The target is elongation factor P from Oomycota, and the sequence shown may be just one domain of it: MALDIDGKIYRVTKHQHVKPGKGGAYTQVEMKEIKTGNKINRRFRAAESVQKAPLGPDQFFQFLYHEGNKLVLMHNSTFEQMEVPRDLFSERQLDFLLEGMTLTLQIVEGDVLWANMPENVTLAVTKTTAKGVADTALSVKDATLENGAVVKVPLFIEVGNQVRIATEDGSYVDKL

The starting design is a minibinder of 76 residues: SEEEIKEILIEIVEILMKILRELLKILMEEFQEYLEENPDEDPENIEEVQEEFRERIAAIHYSLRELRKFRVALAQ

Predicted complex (target, then binder):
């Protein structure tokens, strides 16, 4: 959720409704200003008016390459270039960011509010233990994928299989 | 030795990947120059040029992904 407060755009990261034993109820909100990255905490009373930031449609960008601590993107339709900080994603998510992948961005006044990778990526297994060889007390084993990432997979997975991986955390979804 | 050959091949792969990333930068500069030199261009012609660039970018991305797979295999 995004808020517009005195012309500044904030991304709400956390909120909590509080009912103290004395005094009125309020909502405690933690939020981050998108232009500066500054984190602030604020209380909102029921009578306090707060404007939601109007959001346009999602924008679709293709990932081209890394440059330093930036991701270089190209708008799918206009080919306009955009650089975004790589810390929009965790290091684990970045393990699954591939060239040519389409990212979905929400942009407000030229700044990126948030960015998403595709939910899943399909990659071939290049190294793992033989099918069914691992300790019978375990239900999963390590597999190295073609991009070098290591993920946990079911024991029946073999080298050469293609597996679908959730980009959020590197978890196994299914085999193709 | 085999290990020394693998180390050399990894270095070559890394150089090739760097060159391919520079080609992507050059392609994006070429498209920007096209737009600047043709401000009144017909949208249909722009789309045709975009498709050509999309194909060239995809070919470079394919090569980068194949080189990465090769580098991973060499390191195993």
């Amino acid at each position: 959720m995004a808020l517009d407060i005195d012309g500044k755009i904030y991304r709400v990261t956390k909120h909590q409704h509080v009912k103290p034993g004395k005094g009125g109820a309020y909502t405690q909100v933690e939020m981050k200003e998108i232009k500066t990255g500054n984190k602030i905490n604020r209380r909102f009373r029921a009578a306090e008016s707060v404007q939601k930031a109007p959001l346009g449609p999602d924008q679709f960008f293709q990932f081209l390459y890394h440059e330093g601590n930036k991701l270089v993107l190209m708008h799918n339709s206009t080919f306009e270039q955009m650089e975004v900080p790589r810390d929009l994603f965790s290091e684990r998510q970045l393990d699954f960011l591939l060239e040519g992948m389409t990212l979905t961005l929400q942009i407000v006044e030229g700044d990126v509010l948030w960015a998403n990778m595709p939910e899943n990526v399909t990659l071939a297994v290049t190294k793992t233990t033989a099918k069914g060889v691992a300790d019978t007390a375990l239900s999963v084993k390590d597999a190295t994928l073609e991009n070098g990432a290591v993920v946990k997979v079911p024991l029946f997975i073999e080298v050469g299989n293609q597996v679908r991986i959730a980009t959020e955390d590197g978890s196994y979804v299914d085999k193709l | 030795s085999e290990e020394e050959i693998k180390e050399i091949l990894i270095e070559i792969v890394e150089i090739l990947m760097k060159i391919l990333r520079e080609l992507l930068k050059i392609l994006m500069e070429e498209f920007q120059e096209y737009l600047e030199e043709n401000p009144d261009e017909d949208p249909e012609n722009i789309e045709e040029v975009q498709e050509e660039f999309r194909e060239r970018i995809a070919a470079i991305h394919y090569s980068l992904r194949e080189l990465r797979k090769f580098r991973v295999a060499l390191a195993q």

Every structure and outcome here is computed, so laboratory measurements of binding could tell a different story.

The binder lays two helices against the target's strands and loops. On the first helix, Arg21, Leu24 and Lys25 rest against the target's Tyr65, while Met28 and Phe31 reach a largely nonpolar patch formed by the target's Leu64, Met74 and Phe79. The second helix meets that patch too, then runs past the target's acidic Glu99 and Glu146 with its basic Arg65, Arg68 and Lys69. Each variant is compared with the baseline, the best design so far, and all edits are to the binder.

What happens with K25M/H61E? Lys25, on the first helix, touches the target's Tyr65 and forms a salt bridge with its Glu67. His61, on the second, lies against the target's Leu64, Glu99 and Gly100, hydrogen bonding to the backbone of Leu64 and Gly100.

The variant ranks about the same, and the starting design remains the baseline. Met25 still touches Tyr65, but Glu61 keeps only Gly100. The lost polar contacts may be dispensable, or offset by gains such as a hydrogen bond from the binder's Gln32 to the backbone of the target's Thr78.

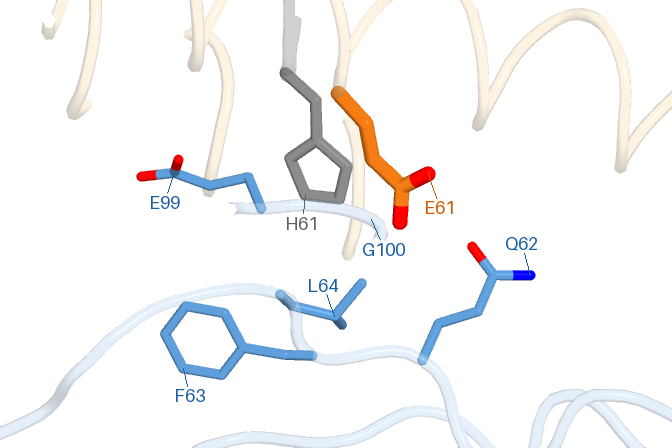
H61E beside the target's Leu64, Glu99 and Gly100, with the old side chain gray, the new one orange and target residues blue. Only one of the repeated predictions is pictured each time, with dashes for its possible hydrogen bonds; the text goes by what most predictions agree on, which may be fewer bonds.

How does M28A/F31Y fare? Both positions are on the first helix, where Met28 contacts the target's Leu64, Met74 and Gln81, and Phe31 leans on its Phe79.

This pair ranks worse and is dropped. Tyr31 still meets Phe79, while Ala28 has only a backbone hydrogen bond to Gln81, and the binder's Ile57 loses Met74. The short alanine may leave the patch poorly covered, or the tyrosine's hydroxyl may be unwelcome there; the variant cannot separate the two.

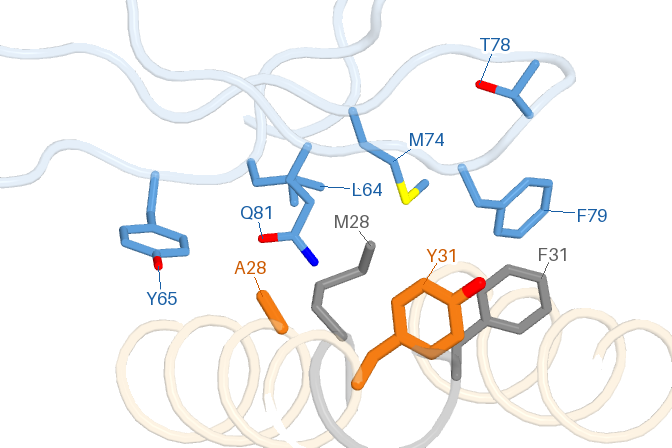
M28A/F31Y with the target's Leu64, Met74, Phe79 and Gln81.

What about K69Y? Lys69, late in the second helix, lies along the target's Glu146 and makes a salt bridge with it.

The result ranks far worse, so lysine stays. Tyr69 touches the target's Thr126 and Glu146 but has no positive charge to offer. The binder's Arg65 takes up a salt bridge with Glu146 and loses its hydrogen bond to the backbone of the target's Glu99. This suggests that Lys69 both satisfies an acid and frees Arg65 to serve the other loop.

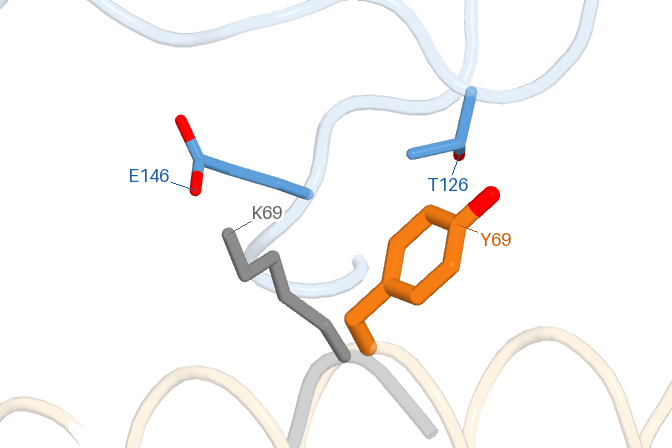
K69Y near the target's Thr126 and Glu146.

Where does R65D/R68E lead? On the second helix, Arg65 hydrogen bonds to the backbone of the target's Glu99, while Arg68 forms a salt bridge with that residue and touches the target's Asn147.

It ranks far worse and is set aside. The prediction no longer places the binder with any certainty, so there are no new contacts to describe. Putting acids opposite an acidic surface probably turns attraction into repulsion, though the share of each edit is unknown.

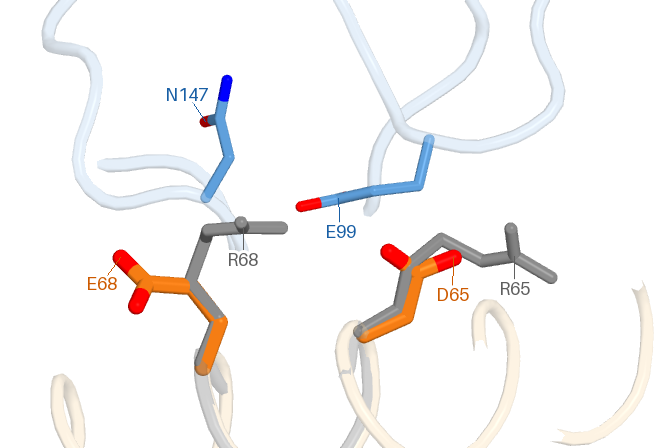
R65D/R68E laid onto the earlier design's pose, by the target's Glu99 and Asn147.

What comes of R21K/M28E? Arg21 rests against the target's Tyr65, and Met28, two turns along the first helix, sits against its Leu64, Met74 and Gln81.

The variant ranks better and becomes the baseline, carrying both edits forward. Lys21 keeps Tyr65. Glu28 lies along the target's Phe79, Glu80 and Gln81 and hydrogen bonds to the backbone of Gln81. The binder's Leu24 gains the target's Leu64 and a backbone hydrogen bond to Gln81, and Phe31 adds the target's Thr78, while Lys25 loses its contacts and His61 its bond to Leu64. The helix seems to settle differently along the strand, where a carboxylate can accept a bond from an exposed backbone amide. Neither edit can take the credit alone.

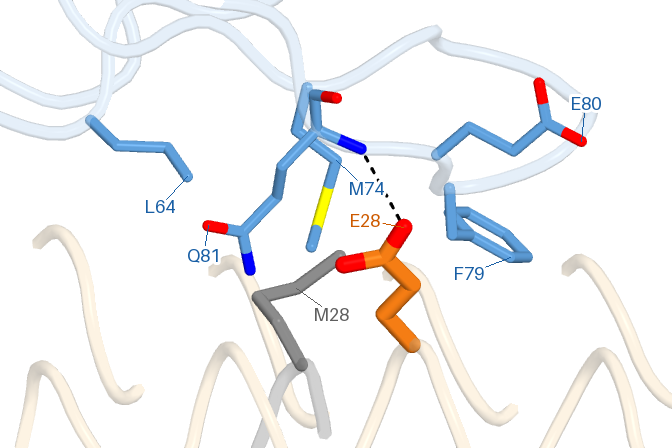
M28E among the target's Leu64, Met74, Phe79, Glu80 and Gln81.

What does Q32K do? In the new baseline, Gln32 on the first helix hydrogen bonds to the backbone of the target's Thr78.

The ranking is essentially unchanged, and glutamine is retained. Lys32 finds no lasting partner on the target. The original bond probably contributes little, as is common at an interface's rim, where water can replace it.

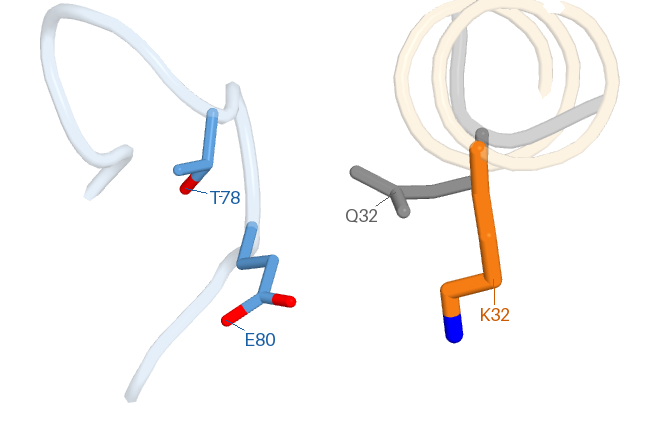
Q32K next to the target's Thr78 and Glu80.

How do things change with F31Y/Q50E? Phe31 covers the target's Thr78 and Phe79. Gln50, on the second helix, also touches Phe79 and hydrogen bonds to the backbone of the target's Ser77.

Together the edits rank far worse, and neither is kept. Tyr31 has the same partners as before, but Glu50 only grazes Ser77 and Phe79. Glutamine can donate a hydrogen bond to a backbone carbonyl and glutamate normally cannot, which could explain the decline. F31Y was also in an earlier variant that ranked worse, however, so it may contribute.

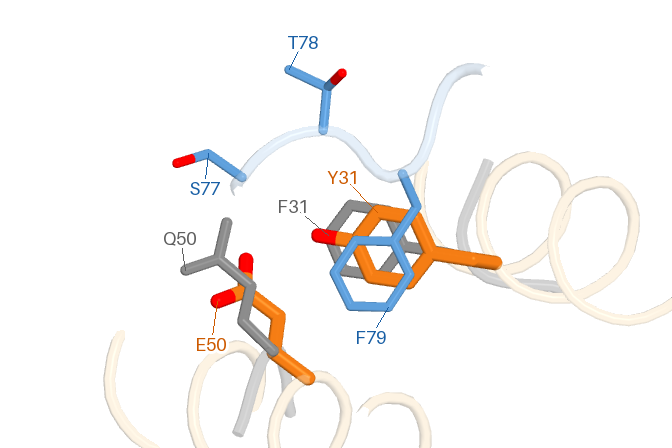
F31Y/Q50E around the target's Ser77, Thr78 and Phe79.

What is the effect of R68S? In the baseline, Arg68 reaches from the second helix to form a salt bridge with the target's Glu99.

With serine there, the design ranks far worse, and the edit is discarded. Ser68 does hydrogen bond to Glu99, but a short, neutral side chain is apparently a poor substitute for arginine's charge and reach. That agrees with the earlier charge reversal, and this time position 68 is changed alone.

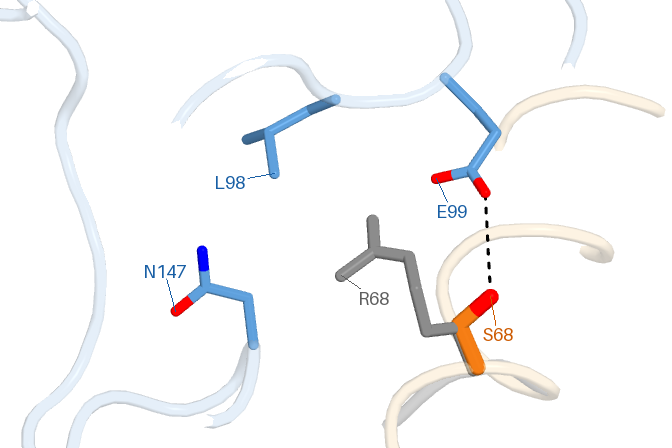
R68S facing the target's Leu98, Glu99 and Asn147.

And H61I? His61, midway along the second helix, lies against the target's Leu64, Glu99 and Gly100, though it no longer has its original hydrogen bonds.

This edit ranks better and joins R21K/M28E in the baseline. Ile61 touches the same residues, while the binder's Leu24 slips off the target's Tyr65 and the binder's Leu64 eases away from Glu99. The contacts alone do not explain the gain. Plausibly, a nonpolar side chain is easier to bury beside the target's Leu64 than an unpaired histidine; glutamate here, tried with K25M, brought no net gain.

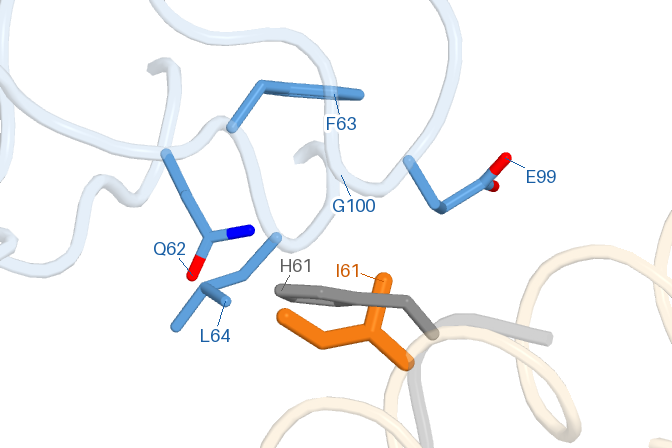
H61I against the target's Leu64, Glu99 and Gly100.

How does Q32K behave with Ile61 in place? The binder's Gln32 still hydrogen bonds to the backbone of the target's Thr78.

Again the variant ranks level with the baseline and is not adopted. Lys32 has no consistent target contact, and the repeat supports the view that this bond is optional.

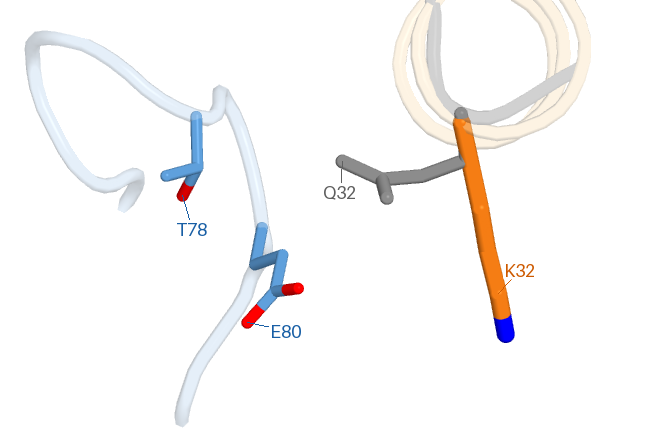
Q32K alongside the target's Thr78 and Glu80.

What follows from F53T/I57V? These residues are a turn apart on the second helix. Phe53 touches the target's Phe79, and Ile57 touches both Met74 and Phe79.

The pair ranks much like the baseline, which stands. Thr53 still reaches Phe79, while Val57 keeps only Met74. Bulk seems unnecessary here, perhaps because the binder's Phe31, Gln50 and Arg54 already surround Phe79.

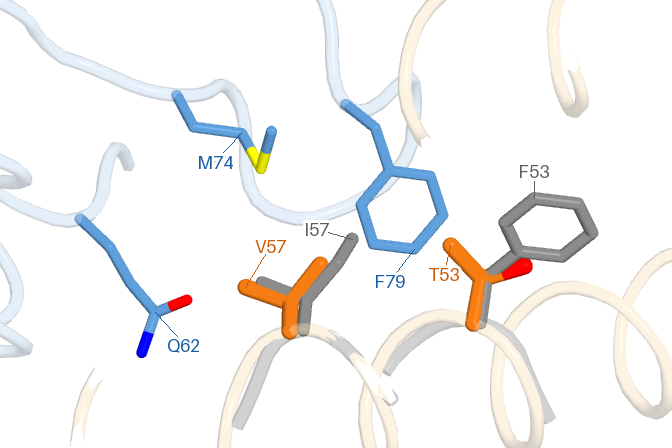
F53T/I57V with the target's Gln62, Met74 and Phe79.

How does F31M compare? Phe31 presents its ring from the first helix to the target's Thr78 and Phe79.

Methionine ranks worse, so phenylalanine stays. Met31 keeps Phe79 but loses Thr78, and the binder's Leu24 trades the target's Met74 for Tyr65. A flat, rigid ring may cover this spot better than a flexible chain. Since both variants containing Tyr31 also ranked lower, albeit with other edits, a ring alone may not be enough.

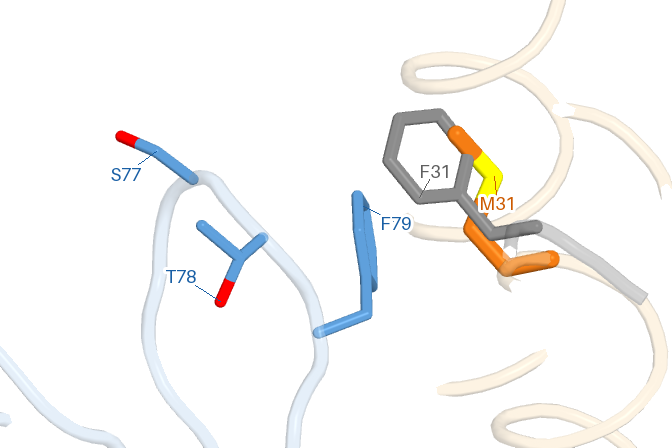
F31M by the target's Ser77, Thr78 and Phe79.

What happens with L64S/R71K? On the second helix, the binder's Leu64 only brushes the target's Leu64 and Glu99, and Arg71 has no regular partner on the target.

The variant ranks neither better nor worse to any clear degree and is left behind. Ser64 skims Glu99, Lys71 remains unengaged, and the binder's Lys21 gains a salt bridge with the target's Glu67. Both edited positions appear peripheral.

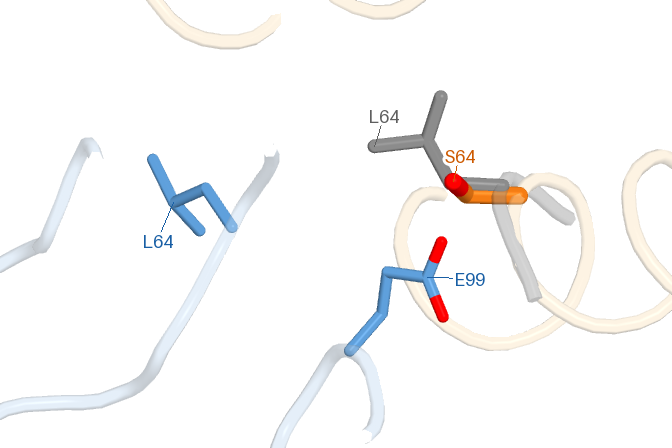
The binder's L64S edit near the target's Leu64 and Glu99.

What about I57A? Ile57 extends from the second helix to the target's Met74 and Phe79.

It ranks about even, leaving the baseline as it is. Ala57 still touches Met74, and the binder's Leu27 now meets Phe79, although Leu24 loses Met74 and Ile61 loses the target's Gly100. Neighbors may partly compensate for the missing bulk, consistent with the tolerance of valine here.

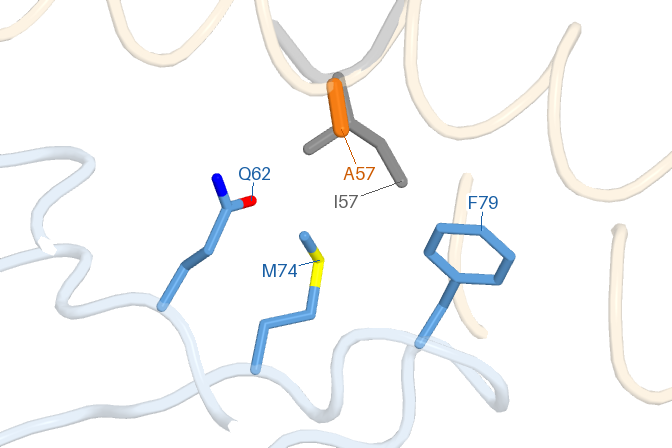
I57A beside the target's Gln62, Met74 and Phe79.

Where does Q32M/R54M land? Gln32 bonds to the backbone of the target's Thr78. Arg54, on the second helix, hydrogen bonds to the backbone of the target's Asn76 and lies against its Phe79.

There is no real change in rank, and the edits are not carried forward. Both hydrogen bonds disappear, with Met32 leaving the target and Met54 keeping Phe79. Whatever position 54 contributes may come from the nonpolar length of its side chain, which methionine also supplies.

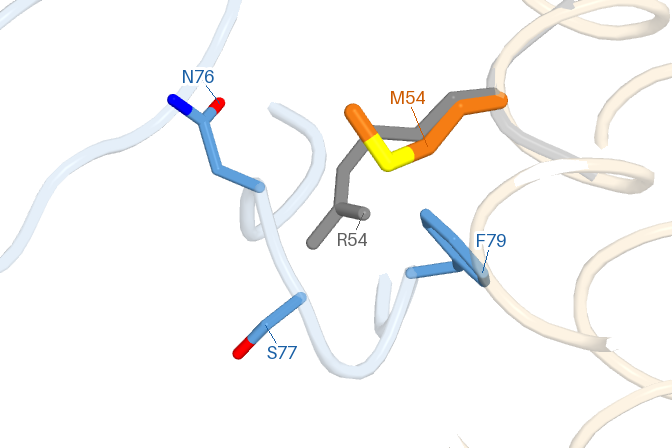
R54M near the target's Asn76, Ser77 and Phe79.

What does K21F do? Lys21, on the first helix, rests against the target's Tyr65.

The variant ranks far worse and is not kept. Phe21 still touches Tyr65, but the binder's Leu24 loses both the target's Met74 and its backbone hydrogen bond to Gln81. A bulky ring may disturb how the helix sits. Losing a positive charge near the target's Glu67 could also matter, since both arginine and lysine supply one.

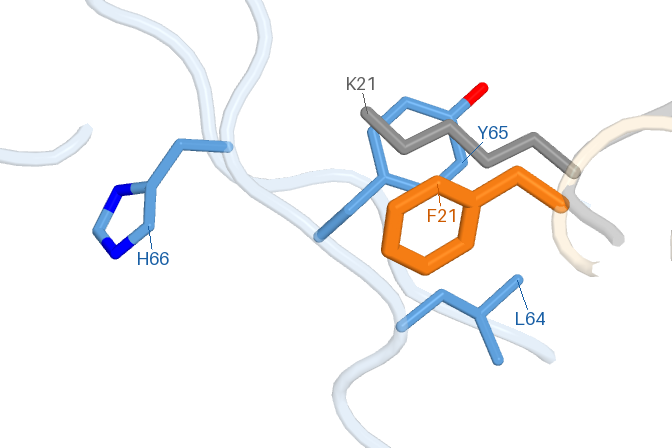
K21F with the target's Leu64, Tyr65 and His66.

The best design overall carries R21K/M28E/H61I. It ranks far better than the start, and its interface is predicted with confidence.

Its sequence is: SEEEIKEILIEIVEILMKILKELLKILEEEFQEYLEENPDEDPENIEEVQEEFRERIAAIIYSLRELRKFRVALAQ

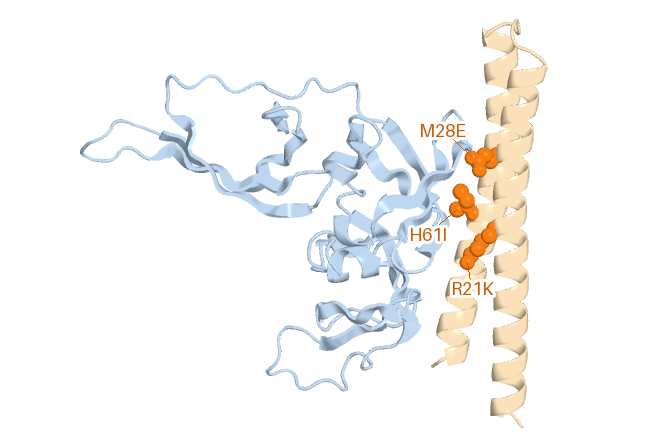
The whole final complex, with the target pale blue, the binder pale orange and the side chains that differ from the start as orange spheres.

So what does this target want from a binder? The predictions favor long, positive side chains facing its acidic loops, especially Arg68 at the target's Glu99 and Lys69 at its Glu146, with Arg65 alongside. They favor nonpolar Ile61 against the target's Leu64 and Gly100, and Phe31 over its Thr78 and Phe79. Lys21 by the target's Tyr65 and Glu28 at the backbone of its Gln81 are favored as a pair, with the binder's Leu24 seated between them. Gln50, bonded to the backbone of the target's Ser77, looks worth keeping, though it was never changed alone.

Binder positions 32, 53, 54, 57, 64 and 71 tolerate the substitutions tried. The predictions argue against acids at 65 and 68 together, serine at 68, aromatic rings at 21 or 69, methionine at 31, and Tyr31 combined with either Ala28 or Glu50.